User: The target is a bacterial DUF433 domain-containing protein: MKLEDYFDFLSEDDIRIKGTRVGIETVLYDYIHRQRSPETIASTYPSLTLEQVYATILYYLHNKEAVSKYLSEWLEWGREVRKQQETDPSPLRQKLRKVKAEKTSQRRTA
The starting design is a 68-residue minibinder: GSEEKKALIEEMKDMLDNGFHVSRAEIRNFYNRAEEIFKKNELSEEELSIIEQLYEAFDLFLEELEQQ

In silico complex, binder last:
């Protein structure tokens, strides 16, 4: 069994752990930036086995340059999404903000 | 139409109950599907609340990434 068999390479920006909706970025963010143990990560995400978590970490360690680029582009996408939402929110986004504001106001008055 | 809305809302409820950490592509897919459903359907207050909760979870996750 090859290490790559643990993943679905759906596109250059979509590498998922096989059989799940979880992208490698989720595991690797927890491992690299939150400094969570593989055991803690596996207990956090019910769809993942410890073996899958270790395979993801090993894949990163074996392919650092490519995976670091993948992670960097994922982070940049997140910043772009937030910037766009602030400058040009969709009608649904505007509606959801009102729903959230109503919930906050209701909590203060209760 | 209506079947697409019901499927999306059910997926969102499942994610809120069982975990919402999904790939970038899945988050993008949920955003696109929710926008299309809103254009084509009336959404109840309960349905809007479910969407809002998931969007807030995604927003908080994206905010955390900016702290890198």
């Amino acid at each position: 069994m090859k290490l790559e068999d643990y993943f679905d390479f759906l596109s250059e920006d979509d590498i998922r752990i096989k059989g799940t909706r979880v992208g490698i970025e989720t595991v690797l963010y927890d491992y690299i930036h939150r400094q969570r143990s593989p055991e803690t990560i596996a207990s956090t995400y019910p769809s993942l086995t410890l073996e899958q978590v270790y395979a993801t970490i090993l894949y990163y360690l074996h392919n650092k340059e490519a995976v670091s680029k993948y992670l960097s582009e994922w982070l940049e996408w997140g910043r772009e999404v937030r910037k766009q939402q602030e400058t040009d929110p969709s009608p649904l986004r505007q509606k959801l903000r009102k729903v959230k504001a109503e919930k906050t106001s209701q909590r203060r008055t209760a | 139409g209506s079947e697409e809305k019901k499927a999306l809302i059910e997926e969102m409820k499942d994610m809120l109950d069982n975990g919402f950490h999904v790939s970038r592509a899945e988050i993008r897919n949920f955003y696109n599907r929710a926008e299309e459903i809103f254009k084509k359907n009336e959404l109840s207050e309960e349905e809007l609340s479910i969407i809002e909760q998931l969007y807030e979870a995604f927003d908080l996750f994206l905010e955390e990434l900016e702290q890198q």
Where do they meet?

Advisor: The structures and binding effects here are all computed, and none is measured. The binder's second and third helices lie along a helical stretch of the target that mixes hydrophobic residues (W74, W77, L92, L96) with basic ones (R82, R93, K95, K100). The binder's loop around S23 meets the target's R21, and its C-terminal end reaches the target's Y29 and H33.

User: Which way does affinity move with E56K+L62I+E63Q?

Advisor: Downward, in the prediction. Binder position 56 loses its salt bridge to the target's K100. I62 stays against the target's W77 and R82, trading V81 for G78, and Q63 still touches R82. The charge reversal is a plausible cause, but it isn't tested alone.

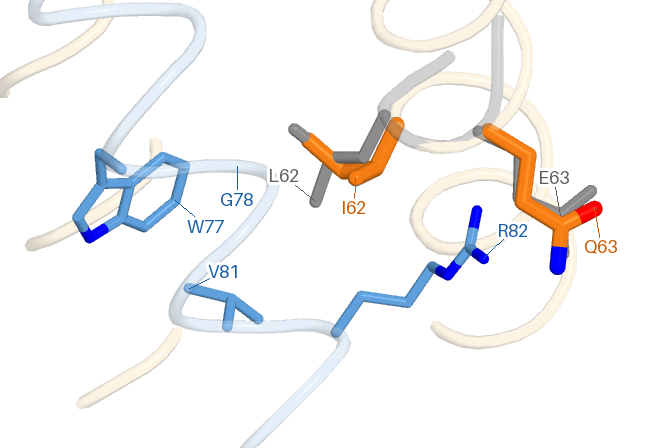
L62I and E63Q by the target's W77, G78, V81 and R82, with old side chains gray, new ones orange and target residues blue. Throughout, dashed lines are the polar contacts of just the one model drawn; the discussion ignores those that don't recur across predictions.

User: Estimate whether Y55D improves, impairs or maintains binding.

Advisor: It likely maintains it. The tyrosine in the binder's third helix rests against the target's L92, R93 and L96. Aspartate gives up L92 but forms a salt bridge with R93, which may offset the lost packing. The starting design stays in place.

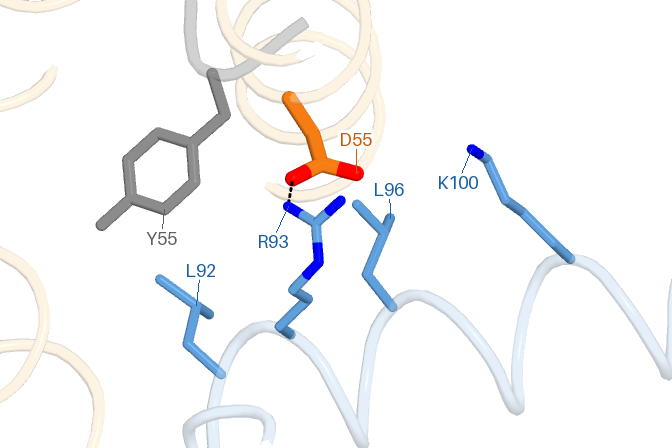
Y55D with the target's L92, R93, L96 and K100.

User: Does E66K make the binder bind better?

Advisor: No, it is predicted to bind worse. Near the binder's C-terminus, E66 touches the target's R79 and pairs with its R82. Lysine puts a positive charge beside R82, probably turning attraction into repulsion.

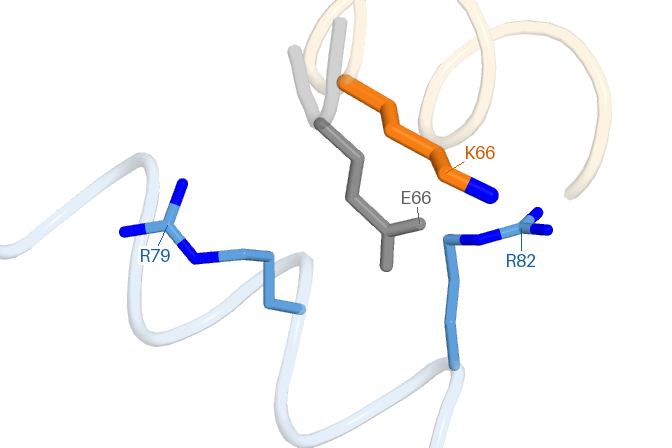
E66K with the target's R79 and R82.

User: What would you expect from S23D+Y31G+L65F?

Advisor: Expect much weaker binding. The variant can't be placed reliably on the target, so its contacts are unknown. Beforehand, the binder's S23 shares a backbone hydrogen bond with the target's R21, Y31 only grazes the target, and L65 nestles against the target's Y29, W74 and L75. Glycine could destabilize the second helix, but no single change can be blamed.

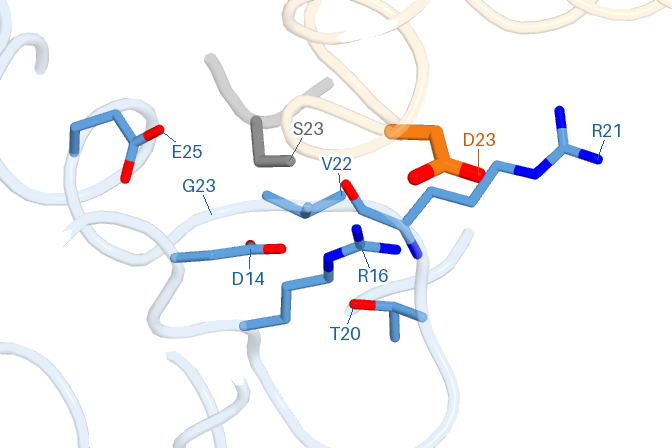
S23D, with the variant laid onto the earlier design's pose, near the target's D14, R16 and R21.

User: Classify E35R as affinity-enhancing, affinity-reducing or neutral.

Advisor: Strongly affinity-reducing, by prediction, and again with no dependable bound arrangement. E35, in the binder's second helix, hydrogen-bonds to the target's S90 and touches L92. A long, positive side chain may be a poor partner for that site, especially with the target's R93 nearby.

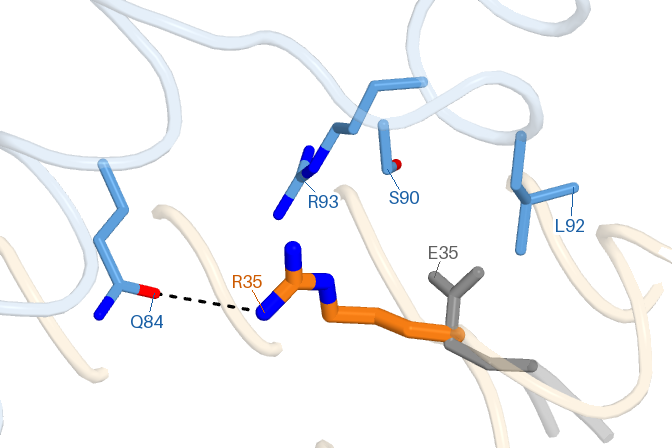
E35R with the target's Q84, S90, L92 and R93.

User: Does binding survive E52L intact?

Advisor: Yes, predicted binding is about the same. Leucine keeps this third-helix position against the target's L96 and K100 but drops the salt bridge to K103. That pairing may be worth little, or greasier packing may compensate. The change isn't kept.

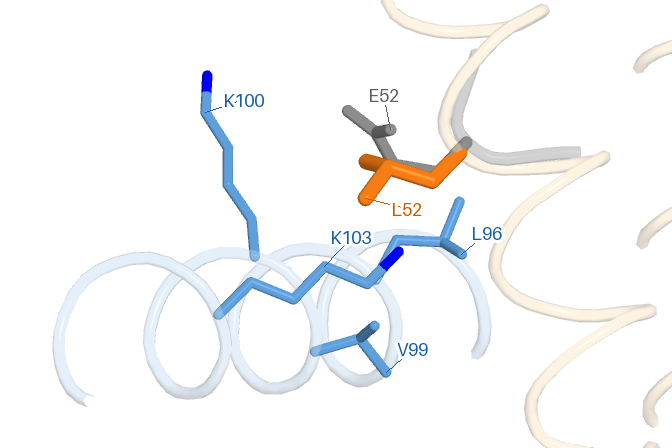
E52L with the target's L96, V99, K100 and K103.

User: Where does E63K take the affinity?

Advisor: Nowhere much, as modelled. Both side chains lean on the target's R82, and the glutamate has no salt bridge to lose. That may be why the binder tolerates a charge reversal here, unlike at position 66.

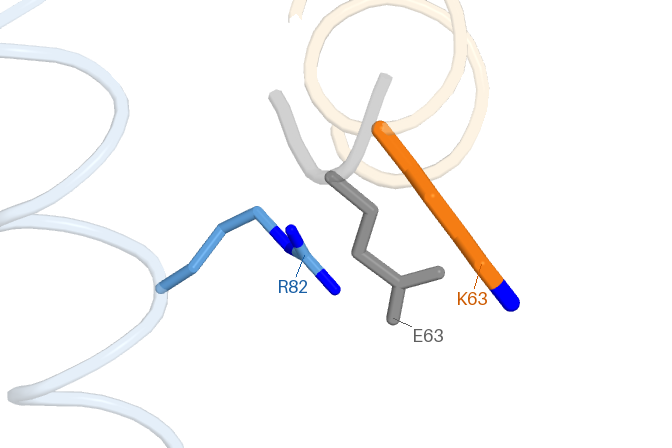
E63K with the target's R82.

User: What's your estimate for I51V+Y55N+E63Q?

Advisor: It likely maintains binding. In the binder's third helix, V51 touches the target's L92 as well as L96, N55 retains only L96, and Q63 stays on R82. As with Y55D, the aromatic ring looks dispensable. The starting sequence remains the best design so far.

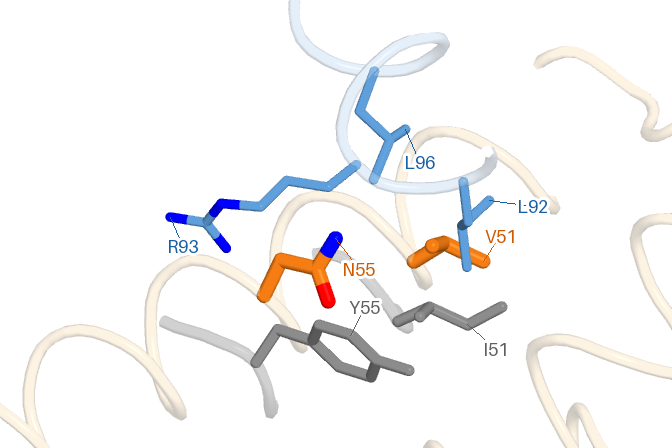
Y55N and I51V with the target's L92, R93 and L96.

User: Does E35S give better binding?

Advisor: No, predicted binding is far worse. Serine loses both the hydrogen bond to the target's S90 and the contact with L92, and finds no lasting replacement. Together with E35R, this suggests the binder needs an acidic group here.

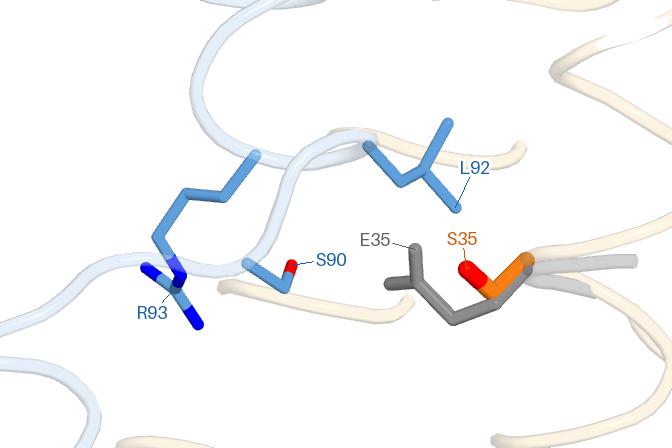
E35S with the target's S90, L92 and R93.

User: What should I expect if F38Y is applied?

Advisor: Probably stronger binding. The ring, late in the binder's second helix, lies against the target's P91, L92 and K95 either way. The added hydroxyl has no clear partner, but the binder's E35 gains a hydrogen bond to the backbone of the target's L92, and I51 now reaches that leucine too. Snugger local seating may explain the gain. This variant becomes the best design so far.

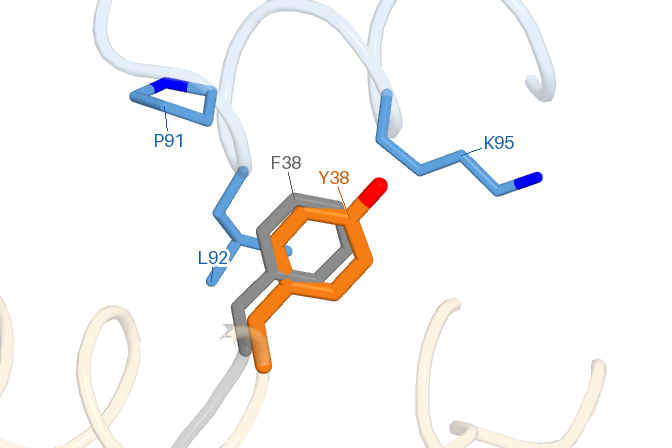
F38Y with the target's P91, L92 and K95.

User: How would you classify L65M on that background?

Advisor: Neutral, in the prediction. Methionine keeps the target's Y29 and W74, exchanges L75 for E25, and adds a backbone hydrogen bond to Y29. One flexible hydrophobic residue seems to serve as well as another, and leucine stays.

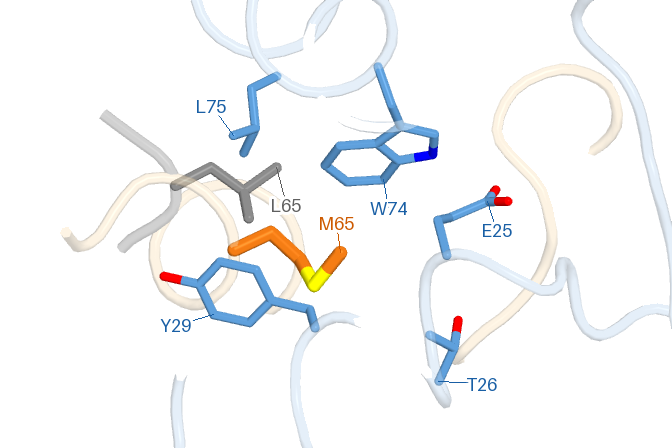
L65M with the target's E25, T26, Y29, W74 and L75.

User: Does binding come through D59V intact?

Advisor: No, it is predicted to weaken sharply. D59, midway along the binder's third helix, forms a salt bridge with the target's R93. Valine can't do that and merely brushes R82. The charge pair appears important, though valine is also a poorer helix former.

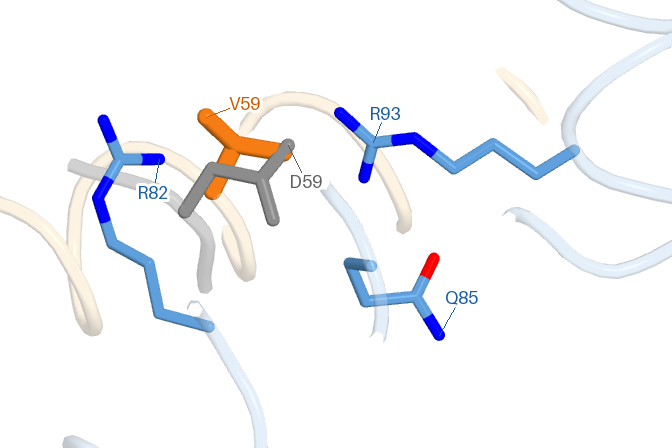
D59V with the target's R82, Q85 and R93.

User: In which direction does L43Q move affinity?

Advisor: Downward, as computed. This leucine, in the loop between the binder's second and third helices, hardly reaches the target's L92. Glutamine gains a hydrogen bond to the target's K95, but the binder's Y38 loses contact with P91 and K95. The new bond may come at the cost of seating that ring.

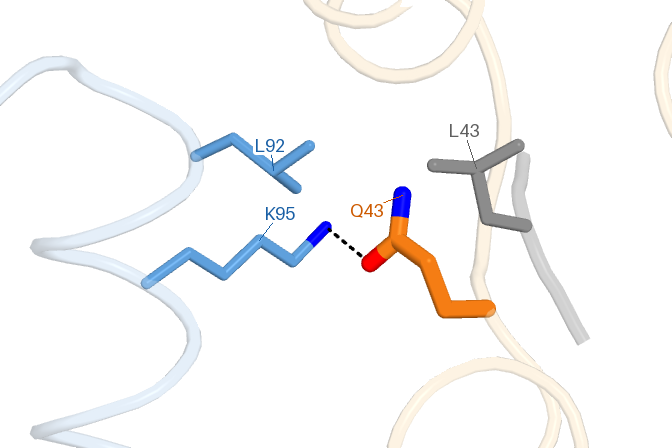
L43Q with the target's L92 and K95.

User: Would E26R+Y38H+L62P improve, impair or maintain binding?

Advisor: It likely impairs it severely. The binder's E26 pairs with the target's R16 and R21, whereas arginine sets a positive charge beside R16. H38 keeps the tyrosine's neighbors. P62 loses the packing against the target's W77, V81 and R82, leaving a backbone hydrogen bond to R82. Repulsion and a proline within a helix are both plausible causes, and this variant can't separate them.

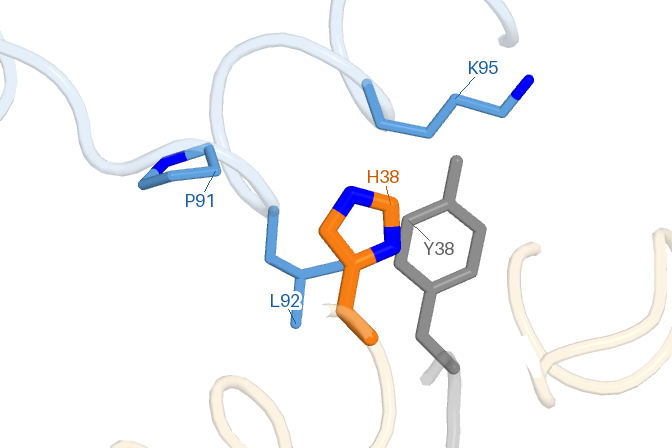
Y38H with the target's P91, L92 and K95.

User: Is binding better with E35D?

Advisor: Yes, predicted binding goes up. Aspartate keeps the hydrogen bond to the target's S90 while giving up the contacts with L92, so the contacts alone don't explain the gain. Perhaps the shorter side chain holds the carboxylate in place with less freedom to lose. E35D joins F38Y in the best design so far.

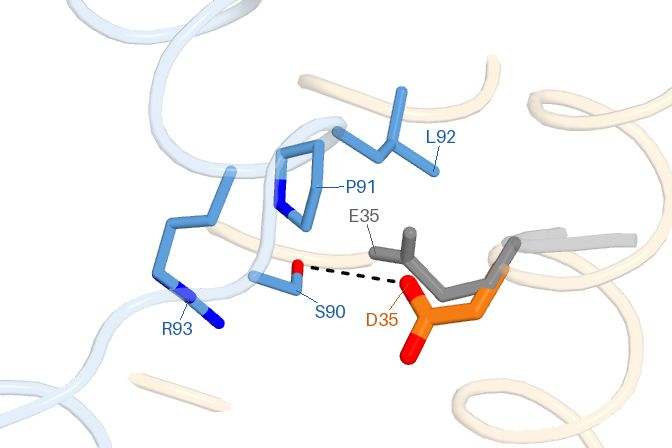
E35D with the target's S90, P91, L92 and R93.

User: What would you expect with G19R added?

Advisor: Expect far weaker binding. This glycine, in the loop after the binder's first helix, skims the target's T44 and Y45, and arginine only skims T44. So small a shift doesn't account for the drop. The loop may need a backbone shape that glycine adopts most easily.

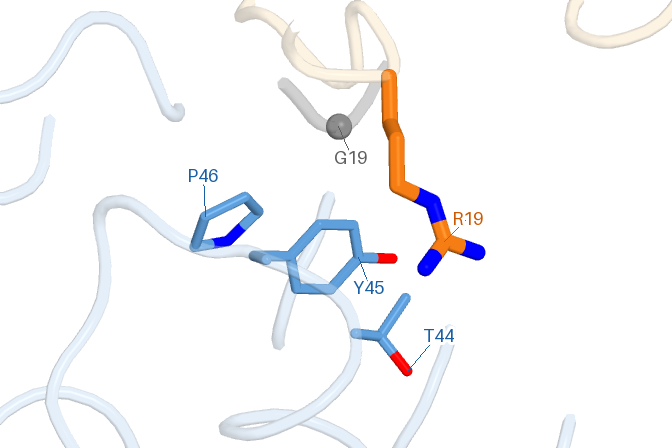
G19R with the target's T44, Y45 and P46.

User: Is L65D affinity-enhancing, affinity-reducing or neutral?

Advisor: Affinity-enhancing, by prediction, though the local contacts don't show why. Aspartate keeps the target's Y29, loses W74 and L75, and even sits near the negative D30. Elsewhere the binder's S23 gains hydrogen bonds to the target's D14 and R16, but these also appear in variants that rank worse. L65D is carried forward.

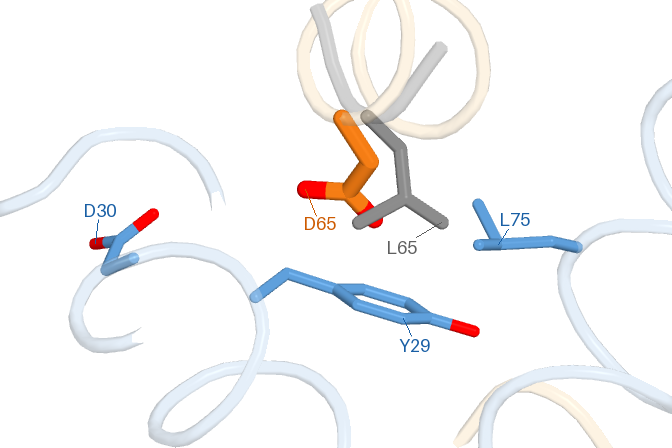
L65D, with the old binder laid onto the new pose, near the target's Y29, D30 and L75.

User: Does binding hold up under D65R?

Advisor: No, it is modelled as much weaker. Arginine touches the target's Y29 and regains W74, but brings its charge close to R34. The binder's A25 and R28 also lose their hold on W74. With leucine and methionine ranking between aspartate and arginine, charge may matter more here than hydrophobic contact. D65 stays.

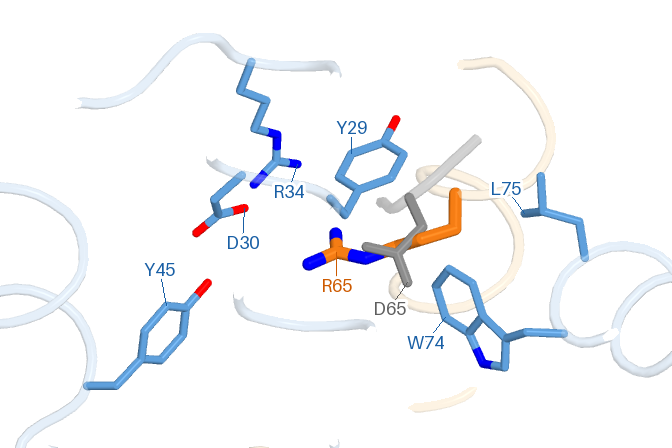
D65R with the target's Y29, D30, R34 and W74.

User: Which way does affinity go with E45Q+E52L+F61Q?

Advisor: Upward, in the prediction. All three lie in the binder's third helix. Q45 just reaches the target's V99, L52 keeps L96 and K100 without the K103 salt bridge, and Q61 gives up the phenylalanine's contact with T26. The binder's L62 also gains the target's V81, and D65 adds a backbone hydrogen bond to H33. E52L alone is neutral on the starting design and the others aren't isolated, so the credit goes to the set, which is kept.

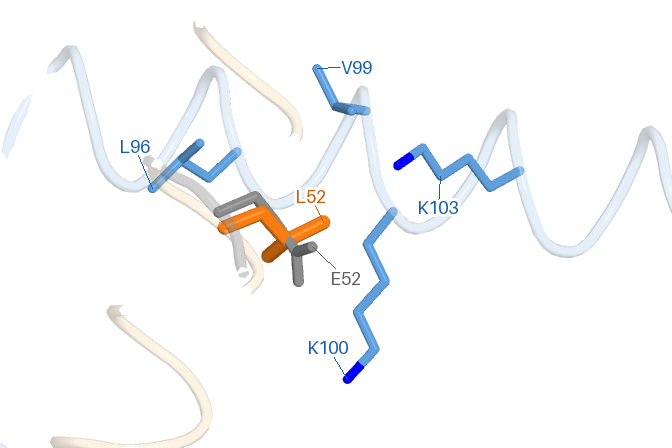
E52L with the target's L96, V99, K100 and K103.

User: Which design is best overall?

Advisor: That last variant, which carries E35D+F38Y+E45Q+E52L+F61Q+L65D. It is predicted to bind far better than the start, with a confidently modelled interface.

Its sequence is: GSEEKKALIEEMKDMLDNGFHVSRAEIRNFYNRADEIYKKNELSQEELSIILQLYEAFDLQLEEDEQQ

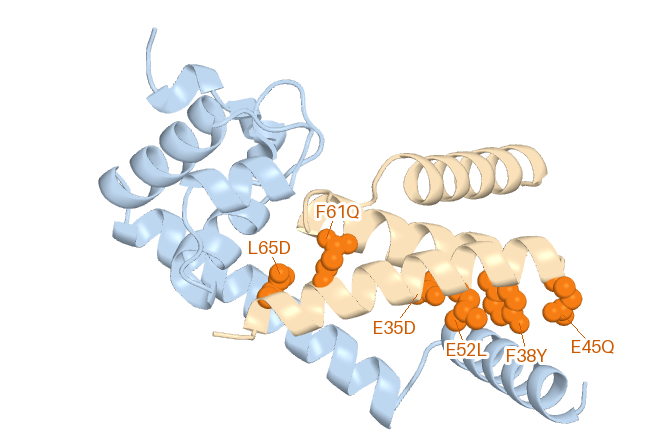
The whole final complex, with the target pale blue, the binder pale orange and the side chains that differ from the start as orange spheres.

User: So what does this target want from a binder?

Advisor: The predictions favor acidic side chains at specific spots: binder position 35 at the target's S90, preferably aspartate, D59 against the target's R93, and E66 against its R82. Aspartate is also favored at binder position 65, for less clear reasons. The binder's E26 and E56 pair with the target's R16 and K100, though they are only changed alongside other residues.

For packing, the predictions favor tyrosine at binder position 38, over the target's P91, L92 and K95, with the binder's L43 left in place nearby. The final model also has the binder's L62 against the target's W77 and V81, and its R24 and R28 against W74. Binder positions 52, 55 and 63 tolerate the substitutions tried.

The predictions argue against positive charge at binder positions 35, 65 and 66, against removing the acid at 35 or 59, and against arginine in place of the loop's G19. Glycine or proline within the binder's helices is suspect too, on weaker evidence from combined changes.